Student: The target is the LPS-assembly lipoprotein LptE from a Rhodospirillaceae bacterium: MYQIKLSTLSFKIIRLAVFLNLIMATGCGFQPLYSHGSDNSSHVLNQLSRIQINPIENRTGQILRNLLQDKLTPLGVPSSPTYKLTISLKETRSDMAILRDSTSTFAKVKMDAKYQLINIETKNVLDSGTVTSTTVFNIVSSEYANLSAQKDARRRTARIISDSVRERLALFFLKNYK

The starting minibinder is: MSEAIDKTFNAIELAQQNGNKEGIKLGVKTLRAMIDAMKKADEDGSEESIIPEEIVGSPAIYIAQQIIDANQQ

The two are predicted to dock like this:
């Protein structure tokens, strides 16, 4: 009887202690609760969701625009946008045959994205900048493999640029939140 | 990864100018390692498939800098 009573009290204390330790573990700045880590205000997310993304030239631009829509406006194009985002892309490719054999030729692909965040009502440019992504692929004898590698390189640069542009826009709204 | 790729190409170009065959081979090996890592990340289908900078990018930058230092004097 006494062991059961002591065991019951200890069990409740142990369960509470485990609960508190779980809270402390998650409350110690456990980053999984904030998968993007930098979003401290629902107001920043609200501002990002009000961005209308203009069409971007080329196939890589269409990929980039779709990625940005998913990251900024996951519910689709805003019905009453406050901001317009324009992006221009510049691709530069440099091929390098390094070791005079067919296995050591590489293509370096650089993608420069110039963006402007514009207030639709005032037409003022609120933020602007250039984001750059560089990638590489091996050039081989198969034309099909080279086209596939170039497509993958362009998609990779678009993903990196989309993350960088979102990060810069989020920082702008964080710093200039009204 | 962008910095690692650019630096590795610069290192290779400098090694080529100096006829440093070992530097060239090391630079090519570094490019191939980065290409393989990027291909694996693409195949995994991660939305955040940024190549692990600490695993591949930082070692590649270090190697590229060693090649540059060896060929600038």
């Amino acid at each position: 009887m006494y062991q059961i009573k002591l065991s019951t009290l200890s069990f409740k204390i142990i369960r509470l202690a485990v609960f508190l330790n779980l809270i402390m573990a998650t409350g110690c700045g456990f980053q999984p609760l904030y998968s993007h880590g930098s979003d401290n205000s629902s107001h920043v997310l609200n501002q990002l969701s009000r961005i209308q993304i203009n069409p971007i030239e080329n196939r890589t631009g269409q990929i980039l625009r779709n990625l940005l829509q998913d990251k900024l406006t996951p519910l689709g194009v805003p019905s009453s946008p406050t901001y317009k985002l324009t992006i221009s892309l510049k691709e530069t490719r440099s091929d390098m045959a390094i070791l005079r054999d067919s296995t050591s030729t590489f293509a370096k692909v650089k993608m420069d994205a110039k963006y402007q965040l514009i207030n639709i009502e005032t037409k003022n440019v609120l933020d602007s900048g250039t984001v750059t992504s560089t990638t590489v692929f091996n050039i081989v004898s198969s034309e099909y493999a080279n086209l596939s590698a170039q497509k993958d390189a362009r998609r990779r640069t678009a993903r990196i640029i989309s993350d960088s542009v979102r990060e810069r826009l989020a920082l702008f709204f964080l710093k200039n939140y009204k | 990864m962008s910095e690692a790729i650019d630096k590795t190409f610069n290192a290779i170009e400098l090694a080529q100018q100096n006829g440093n065959k070992e530097g060239i081979k090391l630079g090519v090996k570094t490019l191939r390692a980065m290409i393989d890592a990027m291909k694996k990340a693409d195949e995994d289908g991660s939305e955040e498939s940024i190549i692990p900078e600490e695993i591949v990018g930082s070692p590649a930058i270090y190697i590229a800098q060693q090649i540059i230092d060896a060929n600038q004097q």

Tutor: All structures and binding effects here are computational predictions, with no experimental measurements behind them.

Student: What does S2→H + I5→L do to the binder?

Tutor: It comes out behind in the prediction, so the starting design remains the parent, the best so far. H2 trades serine's hydrogen bond to the backbone of target T134 for another to that residue, and reaches target T132. L5 keeps isoleucine's contacts with target T134, T135 and V136 but loses K108. The binder shifts, and either edit could be responsible.

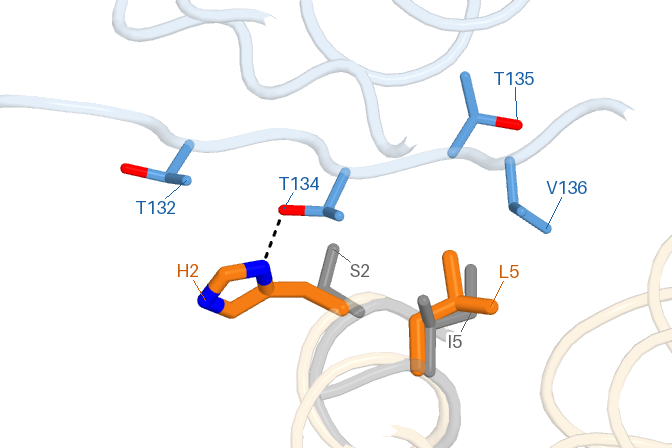
S2→H + I5→L near target T132 and T134 to V136, with old side chains gray, new ones orange and target residues blue. Only one of the repeated predictions is pictured each time, with dashes for its possible hydrogen bonds; the discussion ignores those that don't recur across predictions.

Student: And K21→E + R32→F?

Tutor: Predicted affinity is higher, and this mutant becomes the parent. F32 gives up arginine's hydrogen bond to target S104, stays against F106 and adds N138. An aromatic ring may suit that phenylalanine neighbour better. Position 21 makes no consistent contact before or after, but its charge reversal could also contribute.

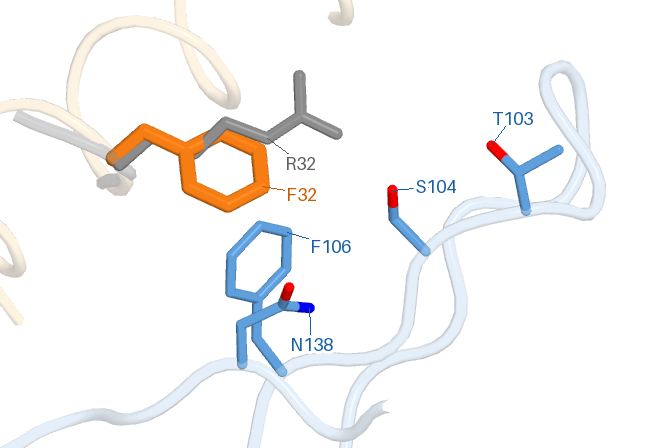
R32→F beside target T103, S104, F106 and N138.

Student: What about F9→L + E48→D?

Tutor: It is far less likely to bind, by the model, and is dropped. F9 nestles among target M96, F106, K108 and V136, whereas E48 only grazes target R159. The mutant cannot be placed reliably, so the lost ring is only a plausible cause.

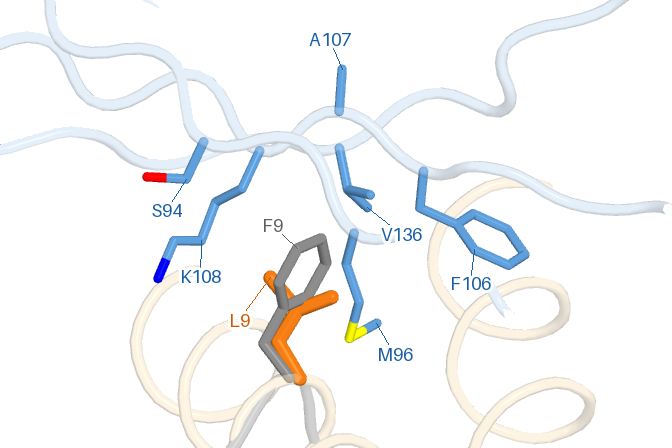
F9→L overlaid on the parent's pose, among target M96, F106, K108 and V136.

Student: How does D6→H + E47→Q fare?

Tutor: The pair is predicted to diminish binding, so the parent stays. The salt bridge from D6 to target K108 disappears, as does E47's faint contact with target D163. The binder sits differently, with H6 brushing target H36 and G37, which suggests that the charge pair helps position it.

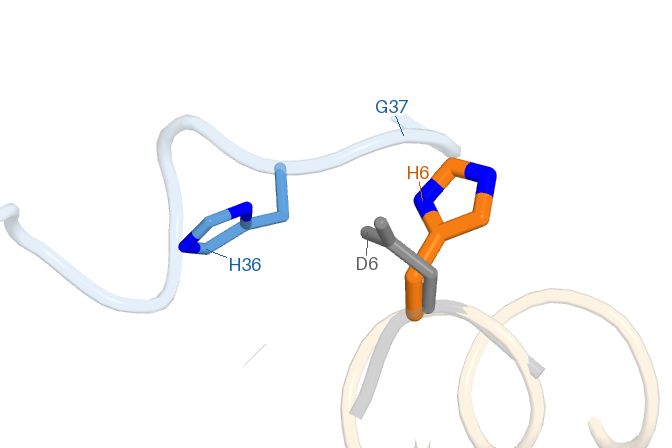
D6→H in the mutant's pose, near target H36 and G37.

Student: What happens with P52→Y?

Tutor: It comes out ahead in the prediction and is carried forward. Neither proline nor tyrosine holds a contact with the target, but neighbouring binder E53 gains a salt bridge to target R156. Replacing the rigid proline may let this part of helix 3 orient its glutamate better.

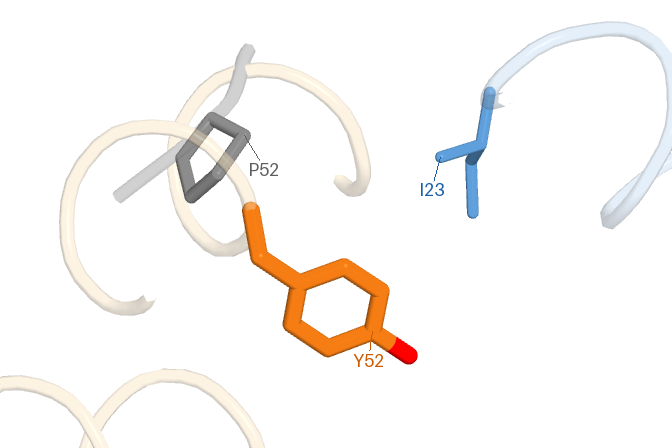
P52→Y with target I23.

Student: And I5→M + D6→N?

Tutor: Predicted affinity is much lower, and neither edit is kept. M5 retains target T135 and V136 but loses K108 and T134. N6 touches target T134 and offers K108 a hydrogen bond in place of the salt bridge. Binder E53's bridge to target R156 also goes, so both weaker packing and lost charge pairing may count.

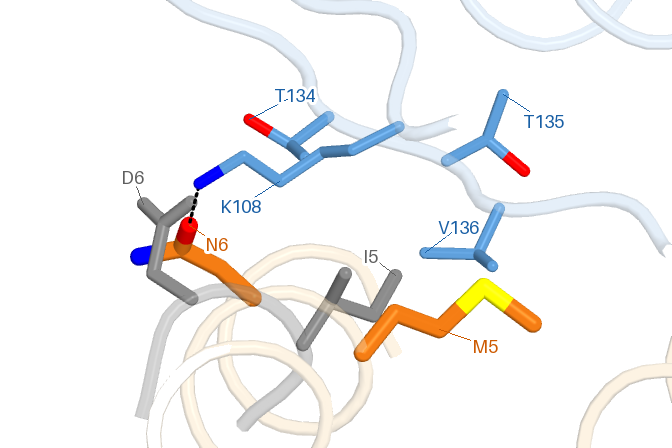
I5→M + D6→N beside target K108, T134, T135 and V136.

Student: What does D42→K + I55→V do?

Tutor: This mutant falls far behind in the prediction and is discarded. D42 forms salt bridges with target R156 and R159, while K42 finds no lasting partner and the binder docks differently. Position 55 has no consistent contact either way. Repulsion between lysine and the arginines is the likelier explanation, though the edits are not separated.

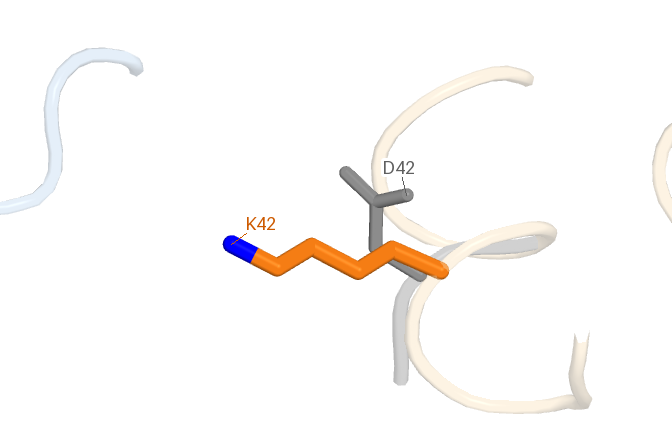
D42→K, with no target residue near enough to show.

Student: What about L31→Y?

Tutor: The model makes binding much less likely, so leucine stays. L31 rests against target F106, and the mutant has no dependable docked arrangement. Tyrosine may be too bulky for that space.

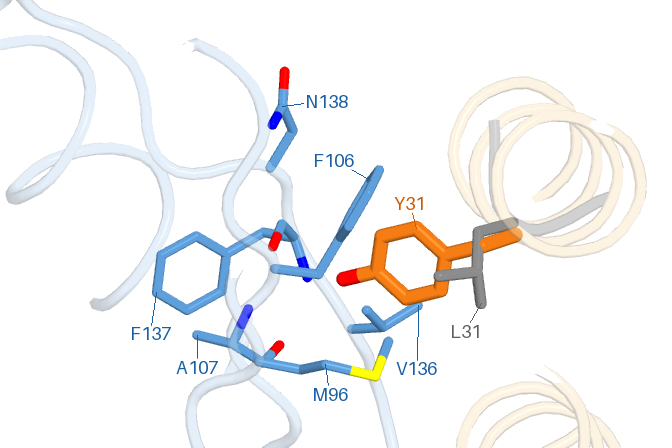
L31→Y overlaid on the parent's pose, near target M96, F106 and V136.

Student: And L31→E?

Tutor: Predicted affinity is lower, and the parent stands. E31 still touches target F106 and adds V136, but binder F9 loses its own contact with V136. A charged group probably sits poorly among these hydrophobic side chains.

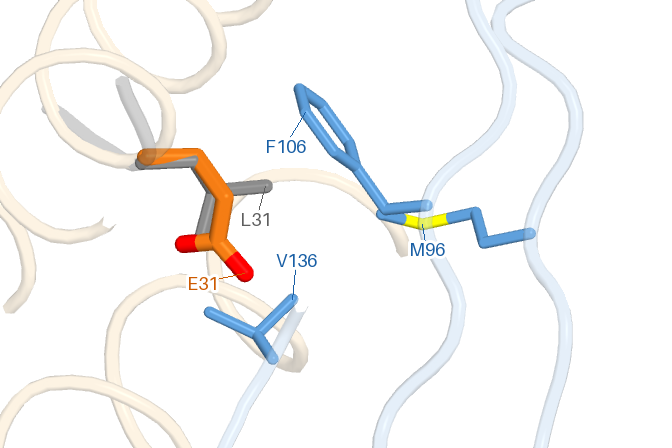
L31→E beside target M96, F106 and V136.

Student: How does I63→F do?

Tutor: It comes out about level in the prediction and is not adopted. Neither side chain at this helix 3 position engages the target consistently, which fits the outcome.

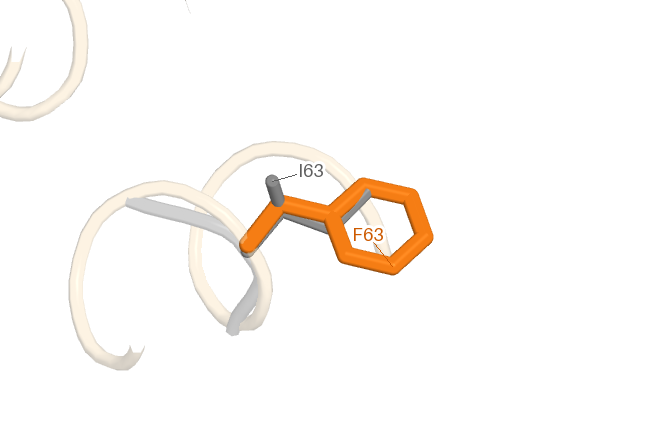
I63→F, with no target residue within drawing range.

Student: What happens with D6→W?

Tutor: It is predicted to diminish binding sharply, so D6 stays. Tryptophan cannot form aspartate's salt bridge with target K108, and adds considerable bulk. The mutant's placement is too uncertain to describe new contacts.

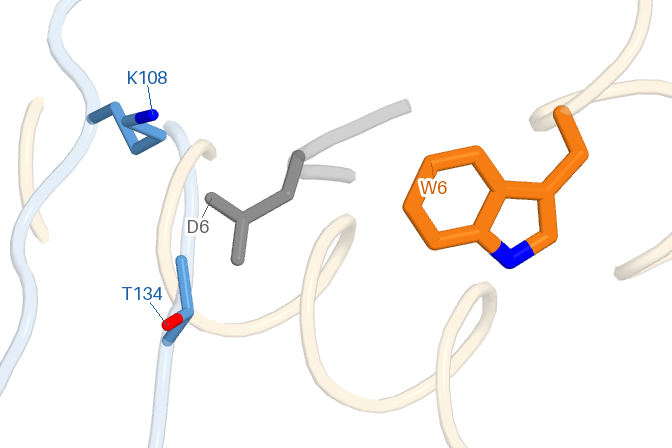
D6→W overlaid on the parent's pose, near target K108 and T134.

Student: And I12→W + V28→Y?

Tutor: The pair comes out far behind in the prediction and is dropped. W12 keeps target M96 and adds I98 and F106. Y28 keeps target I98 and F106 and adds a hydrogen bond to S104. These gains do not explain the result, though two large rings might crowd the same patch.

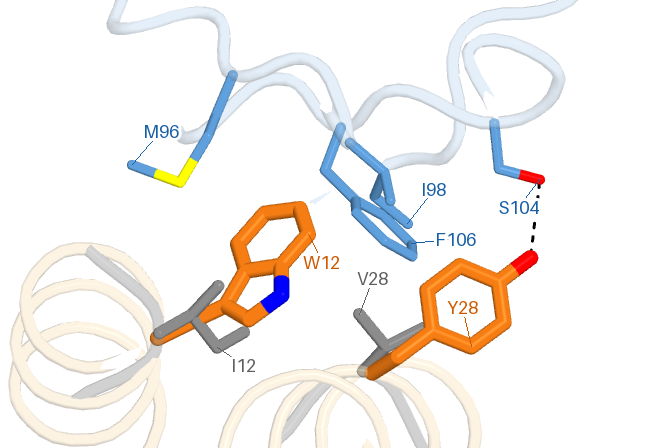
I12→W + V28→Y around target M96, I98, S104 and F106.

Student: What about I5→L + A41→G?

Tutor: It is less likely to bind, by the model, so the parent remains. L5 again loses target K108, and position 41's glancing contact moves from target R156 to R159. Binder S2, M38 and D42 pick up contacts, but S2's packing on target T134 and E53's bridge to target R156 vanish. Leucine's shape may fit less well, or glycine may loosen helix 2.

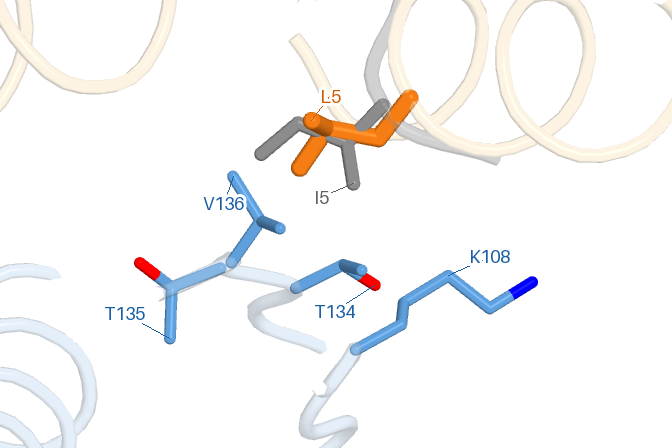
I5→L beside target K108, T134, T135 and V136.

Student: How does I12→M fare?

Tutor: Predicted affinity is essentially unchanged, and isoleucine stays. M12 reaches target I98 as well as M96, and binder D42 gains packing against target R156. The position seems to tolerate a flexible hydrophobic chain without profiting from it.

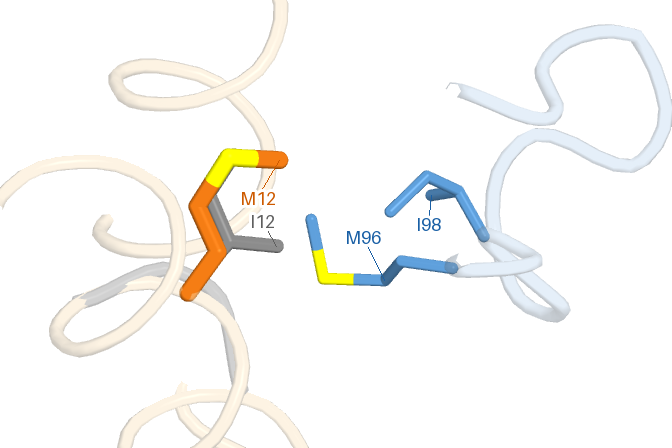
I12→M beside target M96 and I98.

Student: And F9→M + L31→V?

Tutor: This mutant comes out behind in the prediction and is not kept. M9 holds target M96 and K108 but loses the ring's contacts with F106 and V136. V31 retains target F106 and adds V136, apparently without making up the difference.

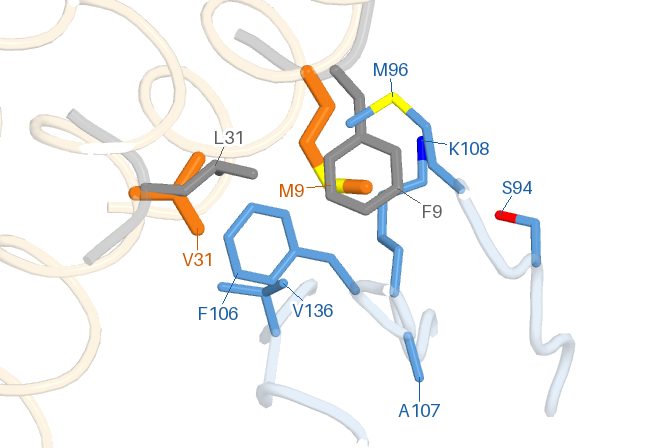
F9→M + L31→V among target M96, F106, K108 and V136.

Student: What does S2→D + P59→Y do?

Tutor: It is predicted to boost binding and becomes the parent. D2 preserves serine's packing on target T134 and the hydrogen bond to its backbone, and adds target S133. Position 59 has no stable contact in either form. Aspartate can stabilize the start of a helix, and removing proline could help helix 3, so either edit may contribute.

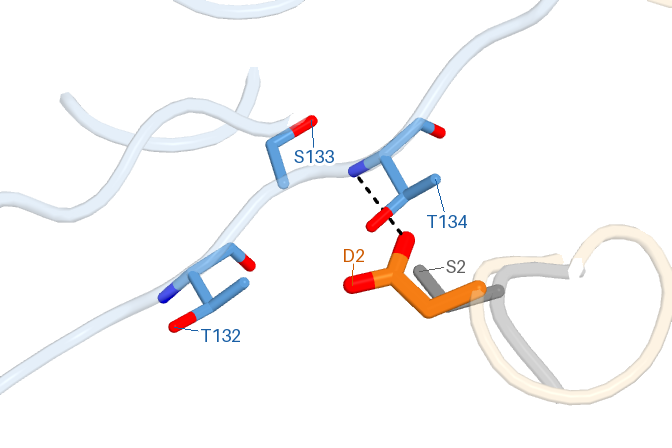
S2→D beside target T132, S133 and T134.

Student: Which design is best overall?

Tutor: The one carrying S2→D + K21→E + R32→F + P52→Y + P59→Y comes out far ahead of the start in the prediction, with a confidently modelled interface: MDEAIDKTFNAIELAQQNGNEEGIKLGVKTLFAMIDAMKKADEDGSEESIIYEEIVGSYAIYIAQQIIDANQQ

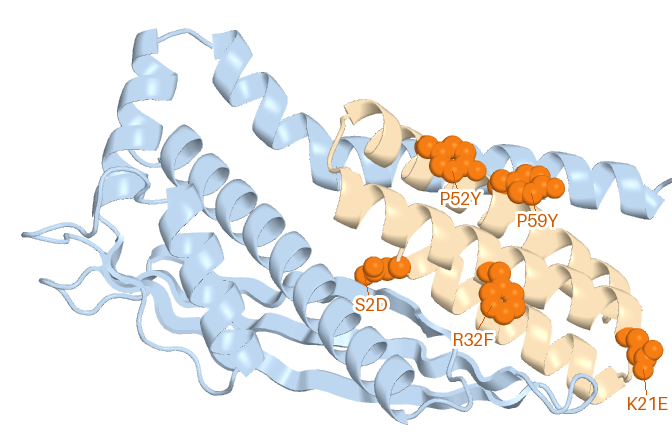
The final complex, with the target pale blue, the binder pale orange and side chains changed from the start as orange spheres.

Student: What does this target want from a binder?

Tutor: The predictions favor a fitted hydrophobic face against the target's strands, around M96, I98, F106 and V136. The binder supplies branched I5, aromatic F9 and F32, and medium-sized aliphatic I12, V28, L31 and I35, with methionine tolerated at 12.

Around that face, they favor acids opposite the target's basic residues: binder D6 with K108, D42 with R156 and R159, and E53 with R156. In the final model, binder E21 also pairs with target R100, while binder D2 and Q16 hydrogen bond to the target's backbone.

They argue against tyrosine or glutamate at binder position 31 and against losing the acid at 6. From paired edits, they also disfavor replacing I5 or F9, reversing the charge at 42, and placing large rings at both 12 and 28. Matching shape and charge appears to matter more than adding contacts.